User: The target is the ribosomal processing cysteine protease Prp from Eubacteriales.

Target sequence: MIDIIFYTKNDKKYSFECSGHAGYSDYGNDIVCSAVSALVINCINSINELTDSKTKLDSDDENGGYLKFEVESALSSDVSILIESLYLGLNEIKKNYNNYIDLHIEEV

Starting minibinder sequence: SEERRLIRKLAENNKRNARAFLEAIGKEELFGPAEEIVDRAEEKAEKEDNPVLGVNKGLVDVILEALGDMSFDEIMELLQ

The predicted pose of the binder on its target:
């Protein structure tokens, strides 16, 4: 099971975290992990390469896989839409692989 | 055009990540079709109200198409 949480402030997504994808023995998770990783990496790289936003990325491969990404600067419209695009893509994957992805939004 | 520059670079990023994904699942024969999907999404997105969402749908479509062509048993064999 891959657990993904998006964090919102004033109804805008500015951060997300992913856990539970790091090589656990459930075979179905490996393919879905690859799909999730492709979308997540694309989003992070797009923000860092294409915008001037200050961001923070925390990861921990030793405890079963963990990643948290957060925008530390003011949330520009370009960054906001890139994060929203990630959410929509992950939701599309979830519709086809519901038993492998747990996708949530949390307002802070 | 900063928006057009963003859209073009995002589409280039999507091609790189689509190829990386297809390579990871052993579907390199899909590189050409995947690049065409991404190119169409970029071209179509120029005509939409939210071009970023349109461009990124190309990468999602590549992933879903590749996964949809494989049975669960075939996917599990590739992972082993």
């Amino acid at each position: 099971m891959i657990d993904i949480i998006f964090y919102t402030k004033n109804d805008k997504k500015y951060s997300f975290e992913c856990s539970g994808h790091a090589g656990y023995s459930d075979y179905g998770n490996d393919i879905v992990c690859s799909a999730v990783s492709a979308l997540v990496i694309n989003c992070i790289n797009s923000i860092n390469e294409l915008t001037d936003s200050k961001t923070k990325l925390d990861s921990d491969d030793e405890n079963g896989g963990y990643l948290k990404f957060e925008v530390e600067s003011a949330l520009s419209s370009d960054v906001s839409i890139l994060i929203e695009s990630l959410y929509l893509g992950l939701n599309e994957i979830k519709k086809n692989y519901n038993n492998y992805i747990d996708l949530h939004i949390e307002e802070v | 055009s900063e928006e057009r520059r963003l859209i073009r670079k995002l589409a280039e990023n999507n091609k790189r990540n689509a190829r990386a994904f297809l390579e990871a699942i052993g579907k390199e024969e899909l590189f050409g079709p995947a690049e065409e999907i991404v190119d169409r999404a970029e071209e179509k997105a120029e005509k939409e109200d939210n071009p970023v969402l349109g461009v990124n749908k190309g990468l999602v479509d590549v992933i879903l198409e590749a996964l949809g062509d494989m049975s669960f048993d075939e996917i599990m064999e590739l992972l082993q």

Expert: All structures and binding effects here are computed predictions, not measurements.

User: What is the verdict on the first trial, Asn56Tyr in the binder?

Expert: Asn56, in helix 3, hydrogen-bonds to target Ser85. The replacement is predicted to be detrimental, and no reliable binding arrangement emerges. Tyrosine's ring may be too bulky for this spot. The starting sequence remains the working design.

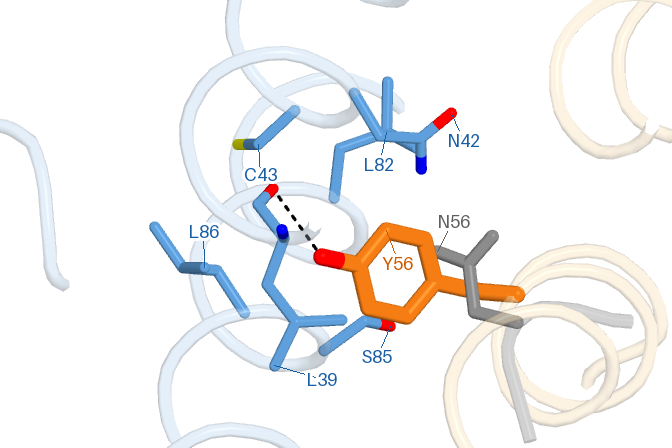
Asn56Tyr near target Leu39, Asn42 and Ser85, with the old side chain gray, the new one orange and target residues blue. The close-ups each come from a single predicted structure, whose polar contacts are dashed; the description keeps to bonds found in a majority of the models.

User: Do Asn13Ala and Gly68Phe together bring about stronger binding?

Expert: Asn13, in helix 1, grazes target Asn42, Ser46 and Glu49, while the loop residue Gly68 brushes target Tyr97. No, predicted binding weakens greatly, and the binder's placement is uncertain. Alanine has less reach and phenylalanine restricts a flexible loop, so either could be responsible.

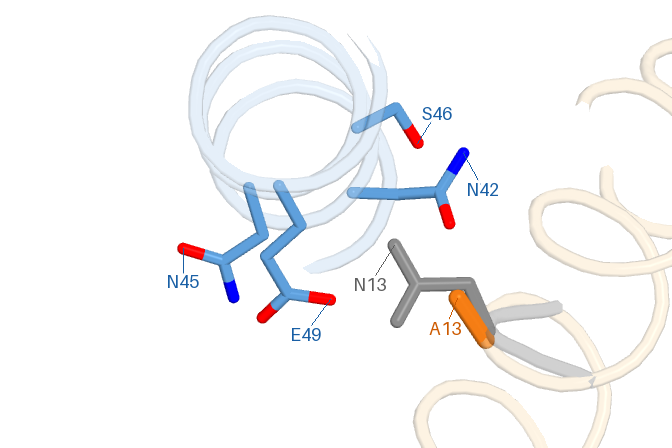
Asn13Ala near target Asn42, Ser46 and Glu49, with the variant laid onto the earlier design's pose.

User: Characterise the effect of Glu65Met.

Expert: Glu65, in helix 3, has no lasting contact with the target. The effect is very favourable: predicted binding improves greatly, and this becomes the working design. Methionine makes no lasting contact either, but binder Phe21 now packs against target Ala38, and binder Asp69 meets target Asn96 and hydrogen-bonds to Tyr97. The benefit seems indirect, and the contacts do not reveal its mechanism.

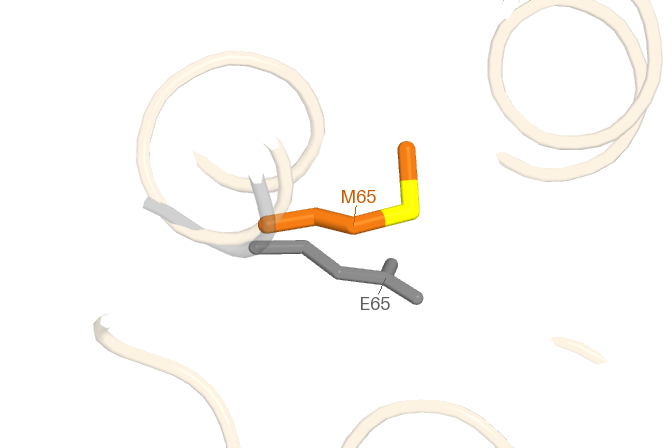
Glu65Met, with no target residue close enough to draw.

User: Does Gly32Glu make the binder bind better?

Expert: Gly32 sits in helix 2, without steady contact with the target. No, predicted binding stays about the same. Glutamate also stays clear of the target, which probably explains the indifference. The working design keeps glycine.

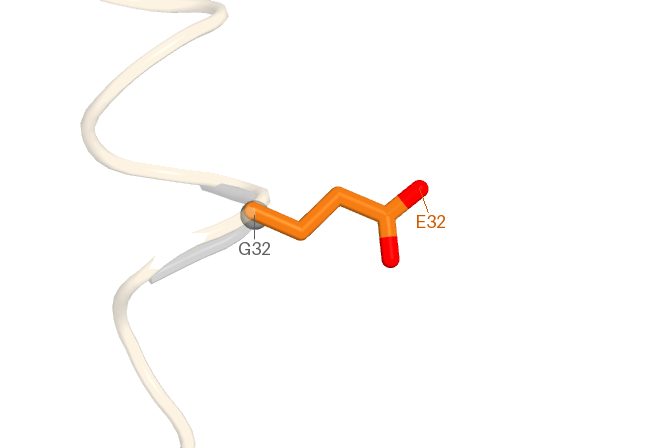
Gly32Glu, with no target residue near enough to show.

User: How does Val60Gln affect recognition of the target?

Expert: Val60, in helix 3, rests against target Glu92. Recognition is predicted to suffer, so valine stays. Glutamine hydrogen-bonds to the backbone of target Ser85 and packs against Gly89, but binder Leu53 loses target Leu88 and binder Ile63 loses target Ile93. In this setting, those hydrophobic losses may outweigh the gains, which include new contacts from binder Leu67.

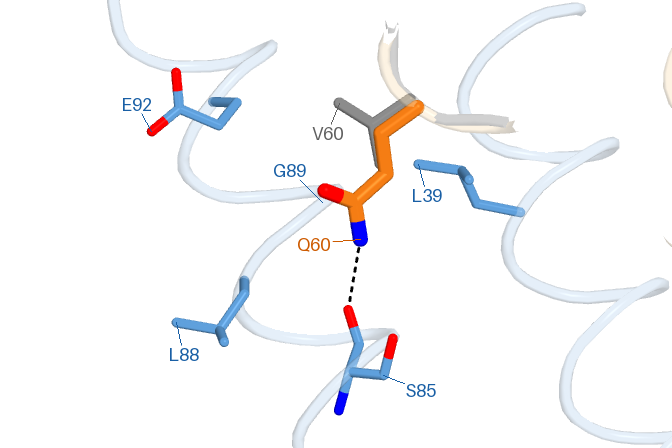
Val60Gln beside target Ser85, Gly89 and Glu92.

User: What is the verdict on Leu10His, Asn13Ile and Val52Leu together?

Expert: Leu10, in helix 1, packs against target Leu50 and Leu82. Asn13 now hydrogen-bonds to target Glu49, and Val52, in helix 3, touches target Ile81 and Leu82. The combination is predicted to be highly beneficial and becomes the working design. His10 keeps the same partners, Leu52 shifts to target Asp78, and Ile13 spreads across target Asn45, Glu49 and Leu50. That broader nonpolar cover is a plausible reason, though this trial cannot separate the three.

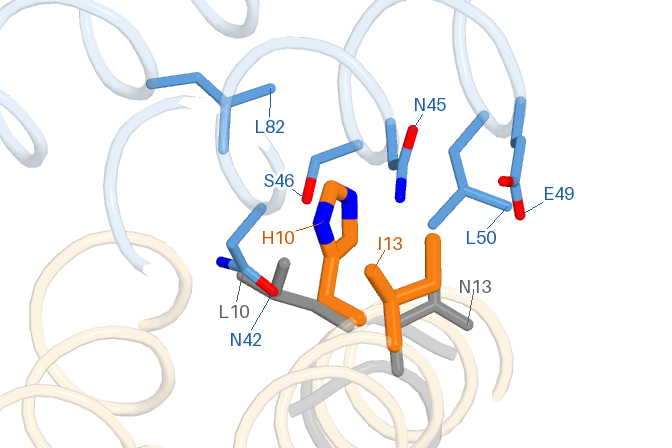
Asn13Ile and Leu10His among target Asn45, Glu49, Leu50 and Leu82.

User: Does Leu6Phe strengthen binding?

Expert: Leu6, in helix 1, only skims target Leu50 and Asp78. No, predicted binding weakens, and leucine stays. Phenylalanine reaches target Leu50 and Leu82, but binder His10 loses Leu82. The ring may simply compete with its neighbour for the same patch.

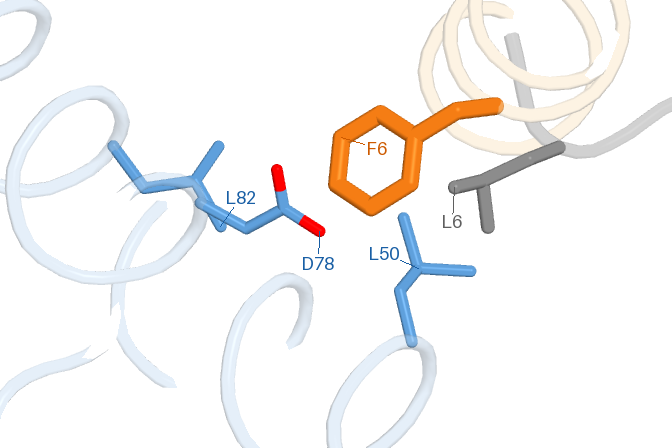
Leu6Phe beside target Leu50, Asp78 and Leu82.

User: Characterise the effect of Ile13Pro.

Expert: Ile13 lies across target Asn45, Glu49 and Leu50. The effect is very unfavourable: predicted binding suffers badly. Proline holds none of these contacts and, lacking a backbone NH, probably disturbs helix 1. Binder Glu2 also ends up near the like-charged target Asp78. Isoleucine stays.

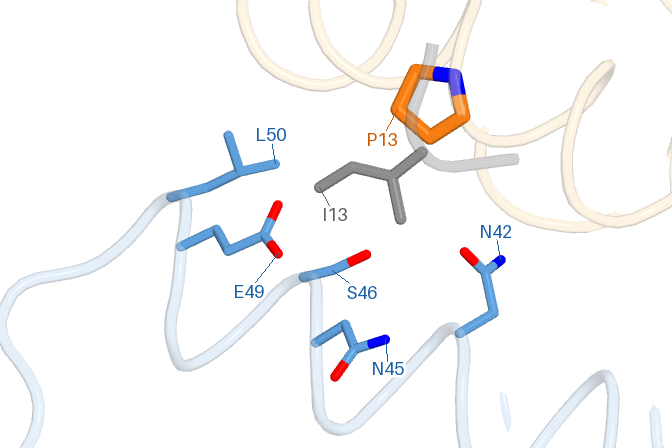
Ile13Pro near target Asn45, Glu49 and Leu50.

User: Is binding better with Arg16Asn, Ile25Gly and Leu52Glu?

Expert: In helix 1, Arg16 forms a salt bridge with target Glu49 and Ile25 touches target Ile31, while Leu52 lies against target Asp78. No, the binder is predicted to bind far worse, with no dependable pose, so none is kept. Losing a charge pair, removing a hydrophobic side chain and placing one acid beside another could each contribute.

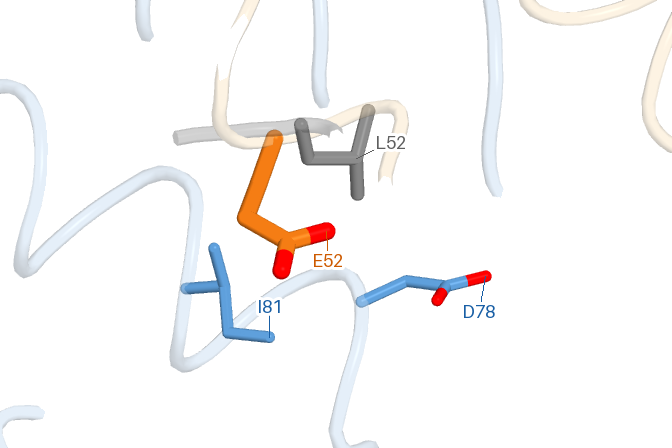
Leu52Glu near target Asp78 and Ile81.

User: What happens to recognition with Ile13Asn, Asn14Asp and Ile25Val?

Expert: Ile13 covers target Asn45, Glu49 and Leu50, its neighbour Asn14 grazes target Asn42, and Ile25 meets target Ile31. Predicted recognition suffers greatly, and the complex has no trustworthy arrangement. Giving up the nonpolar cover at position 13 is a likely cause, though the other replacements may share the blame. The working design stands.

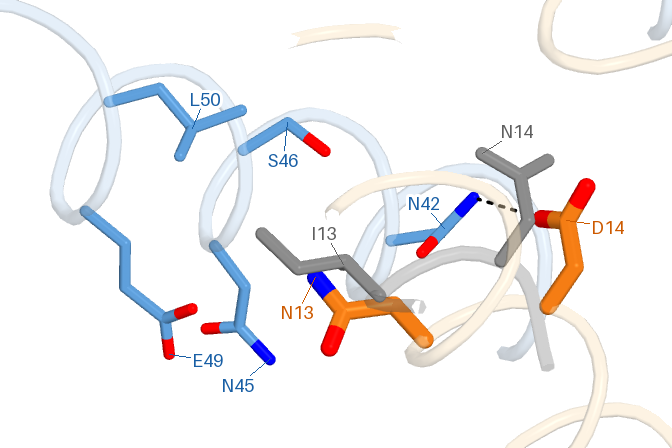
Ile13Asn and Asn14Asp near target Asn42, Asn45, Glu49 and Leu50.

User: What is the verdict on Arg16Gln?

Expert: Arg16 pairs with target Glu49. The replacement is predicted to be severely detrimental and is dropped. Glutamine, shorter and uncharged, finds no steady partner, and a new hydrogen bond from binder Asn56 to target Asn42 does not compensate. As a lone replacement, this points to the salt bridge being important.

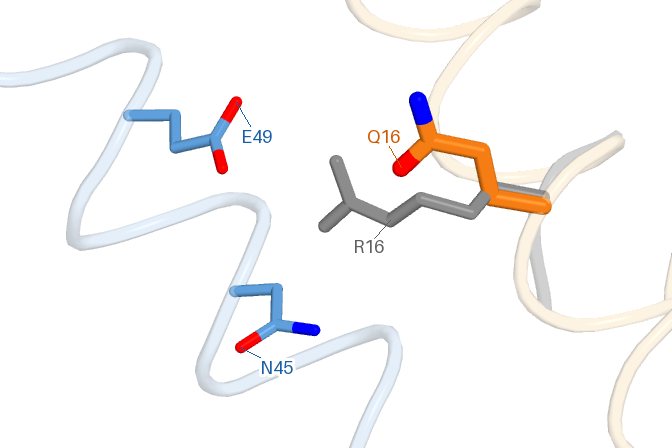
Arg16Gln near target Asn45 and Glu49.

User: Do Asn50Arg and Val60Gln bring about stronger binding?

Expert: Asn50, in the loop before helix 3, touches target Ile81, and Val60 sits against target Gly89 and Glu92. Yes, stronger binding is predicted, making this the working design. Arg50 still packs against Ile81. Gln60 touches Gly89 and hydrogen-bonds to the backbone of target Ser85, while the backbone of binder Leu67 gains a hydrogen bond to target Tyr97.

Val60Gln alone lowered predicted binding earlier, but this time binder Ile63 keeps target Ile93. Either Arg50 or the intervening replacements could account for the different outcome.

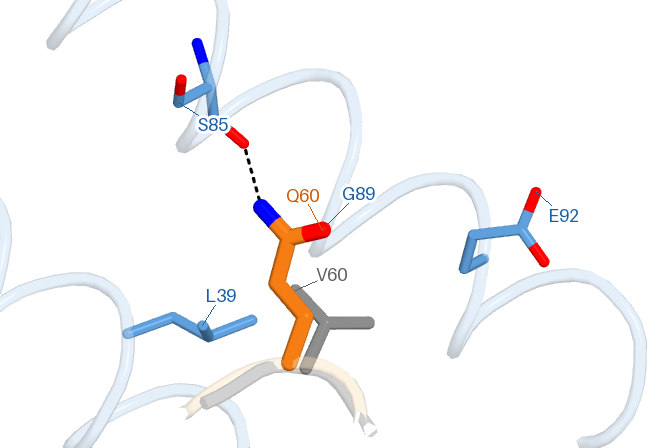
Val60Gln among target Leu39, Ser85, Gly89 and Glu92.

User: Characterise the effect of Arg16Lys with Ile25Leu.

Expert: Arg16 bridges to target Glu49, and Ile25 rests on target Ile31. The pair is very unfavourable: predicted binding falls sharply, so neither is kept. Leu25 still reaches Ile31, but Lys16 loses the bridge despite its positive charge. Arginine's reach and broad guanidinium group may be needed, although lysine is not isolated here.

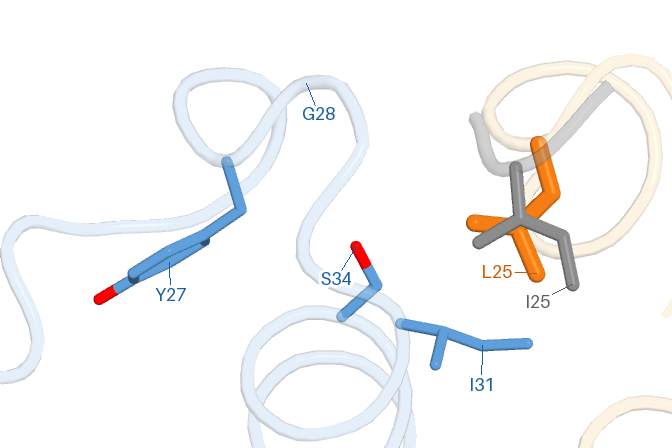
Ile25Leu near target Tyr27, Ile31 and Ser34.

User: Do Ile25Val and Leu52Ile improve binding?

Expert: Ile25 touches target Ile31, and Leu52 now touches target Asp78 and Leu82. No, predicted binding stays about the same, and the working design is unchanged. Val25 keeps Ile31, while Ile52 keeps both partners and adds target Ile81. Both sites seem to accept a similar aliphatic side chain.

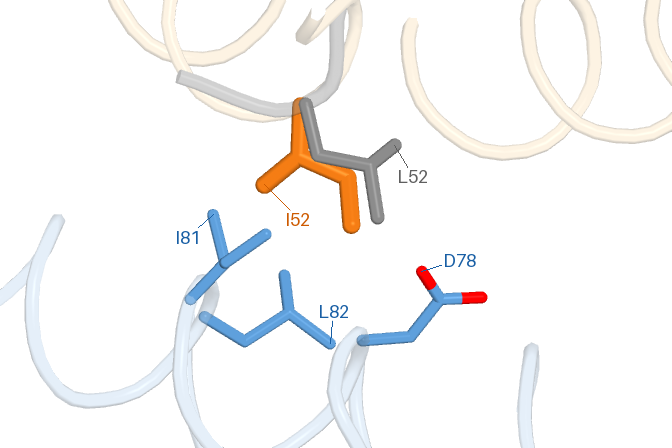
Leu52Ile beside target Asp78, Ile81 and Leu82.

User: How do Asn14Gln and Phe21Asn affect recognition?

Expert: Asn14 brushes target Asn42, and Phe21, also in helix 1, covers target Ser34, Ala35 and Ala38. Recognition is predicted to suffer greatly, so both are dropped. Gln14 remains marginal. Asn21 hydrogen-bonds to Ser34 and touches Ala38 but loses Ala35. Polar bonds probably substitute poorly for a broad ring over these small residues, though Gln14 may contribute.

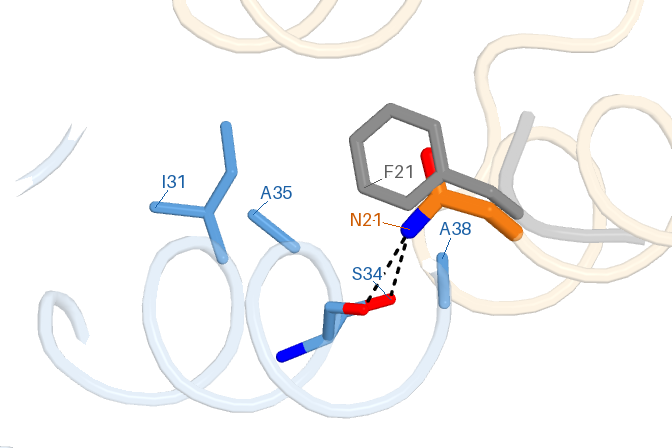
Phe21Asn beside target Ser34, Ala35 and Ala38.

User: What is the verdict on Ile13Ala?

Expert: Ile13 packs against target Asn45, Glu49 and Leu50. The replacement is predicted to be strongly detrimental, so isoleucine stays. Alanine loses these contacts, and the bridge from binder Arg16 to Glu49 disappears too. Since alanine suits helices, this suggests that isoleucine's bulk matters, both for packing and for supporting the neighbouring charge pair.

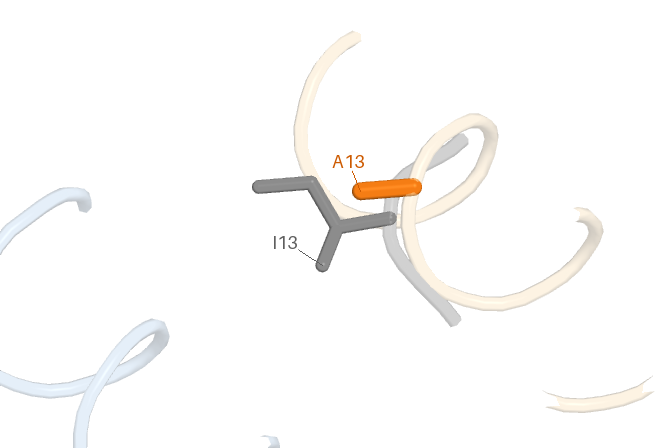
Ile13Ala, with the old binder laid onto the new pose and no target residue close enough to draw.

User: Do Leu6His, Asn14Met and Arg16Lys give stronger binding?

Expert: Leu6 skims target Leu50 and Asp78, Asn14 skims target Asn42, and Arg16 pairs with target Glu49. No, predicted binding weakens greatly, and none is carried forward. His6 and Met14 remain peripheral, while Lys16 again fails to hold the salt bridge, making it the likeliest cause.

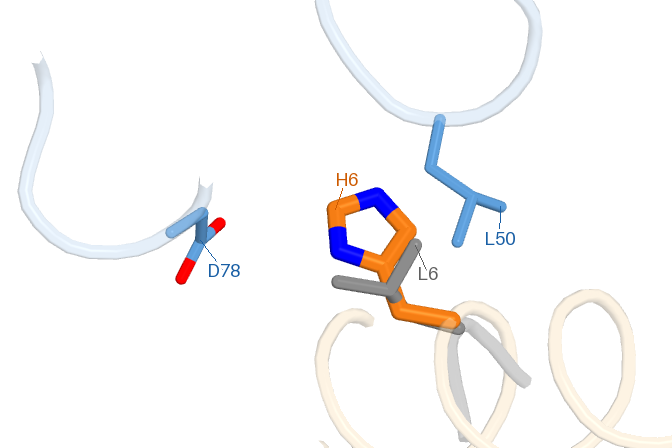
Leu6His near target Leu50 and Asp78.

User: Characterise the effect of Arg16Leu.

Expert: Arg16 supplies the salt bridge to target Glu49. The effect is very unfavourable: predicted binding drops steeply, and arginine stays. Leucine makes no lasting contact, and binder Ile13, Ile25 and Leu52 each lose a packing partner. The bridge may help seat the binder as a whole.

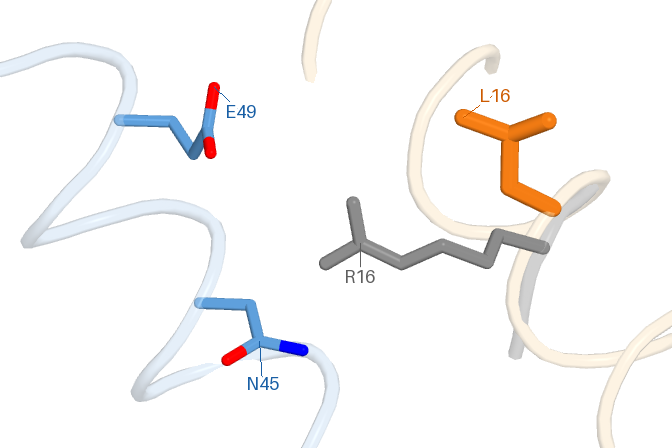
Arg16Leu near target Asn45 and Glu49.

User: Does the binder do better with His10Leu, Ala20Glu and Leu67Met?

Expert: His10 touches target Leu50 and Leu82, and Ala20, in helix 1, has no steady partner. Leu67, in helix 3, packs against target Ile31 and Tyr97, with a backbone hydrogen bond to the latter. No, predicted binding stays about the same, so the working design stands. Leu10 keeps both partners and Glu20 gains none. Met67 adds target Val32 and Ala35 but loses the hydrogen bond, perhaps an even trade.

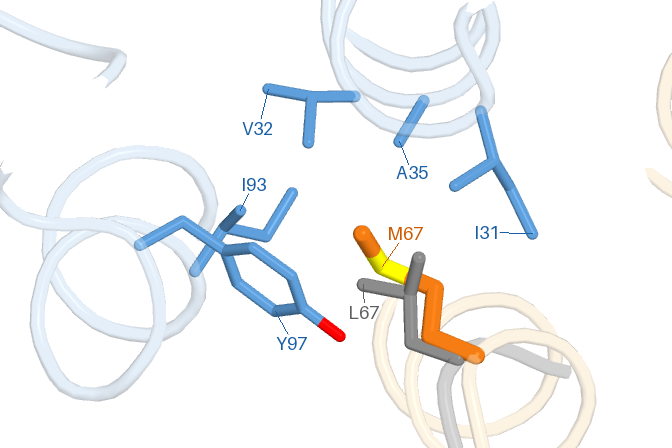
Leu67Met among target Ile31, Val32, Ala35 and Tyr97.

User: Which design is best overall, and what does this target want?

Expert: The best carries Leu10His, Asn13Ile, Asn50Arg, Val52Leu, Val60Gln and Glu65Met, and is predicted to bind far better than the starting design.

Its sequence: SEERRLIRKHAEINKRNARAFLEAIGKEELFGPAEEIVDRAEEKAEKEDRPLLGVNKGLQDVILMALGDMSFDEIMELLQ

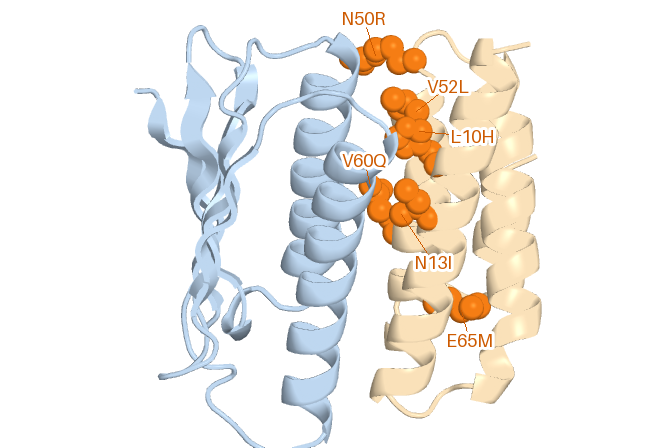
The final complex, with the target pale blue, the binder pale orange and side chains that differ from the start as orange spheres.

The predictions favour an interface carried by binder helices 1 and 3. The clearest preferences are a bulky aliphatic isoleucine at 13, over target Asn45, Glu49 and Leu50, and arginine at 16, paired with Glu49. They also favour phenylalanine at 21 over target Ser34, Ala35 and Ala38, and a compact asparagine at 56 beside target Ser85.

Binder positions 25, 52 and 67 appear to accept similar hydrophobic side chains, and position 10 takes histidine or leucine. Binder Asn17, Leu53, Leu59, Ile63 and Asp69 also make contacts, but no trial varies them. Methionine at 65 is favoured despite lying off the interface, while glutamine at 60 is favoured only alongside Arg50 in the later design.

The predictions argue against aromatic rings in place of binder Leu6 or Asn56, alanine or proline at 13, and giving up Arg16, even for lysine. They also caution against adding a hydrogen bond at the expense of hydrophobic packing.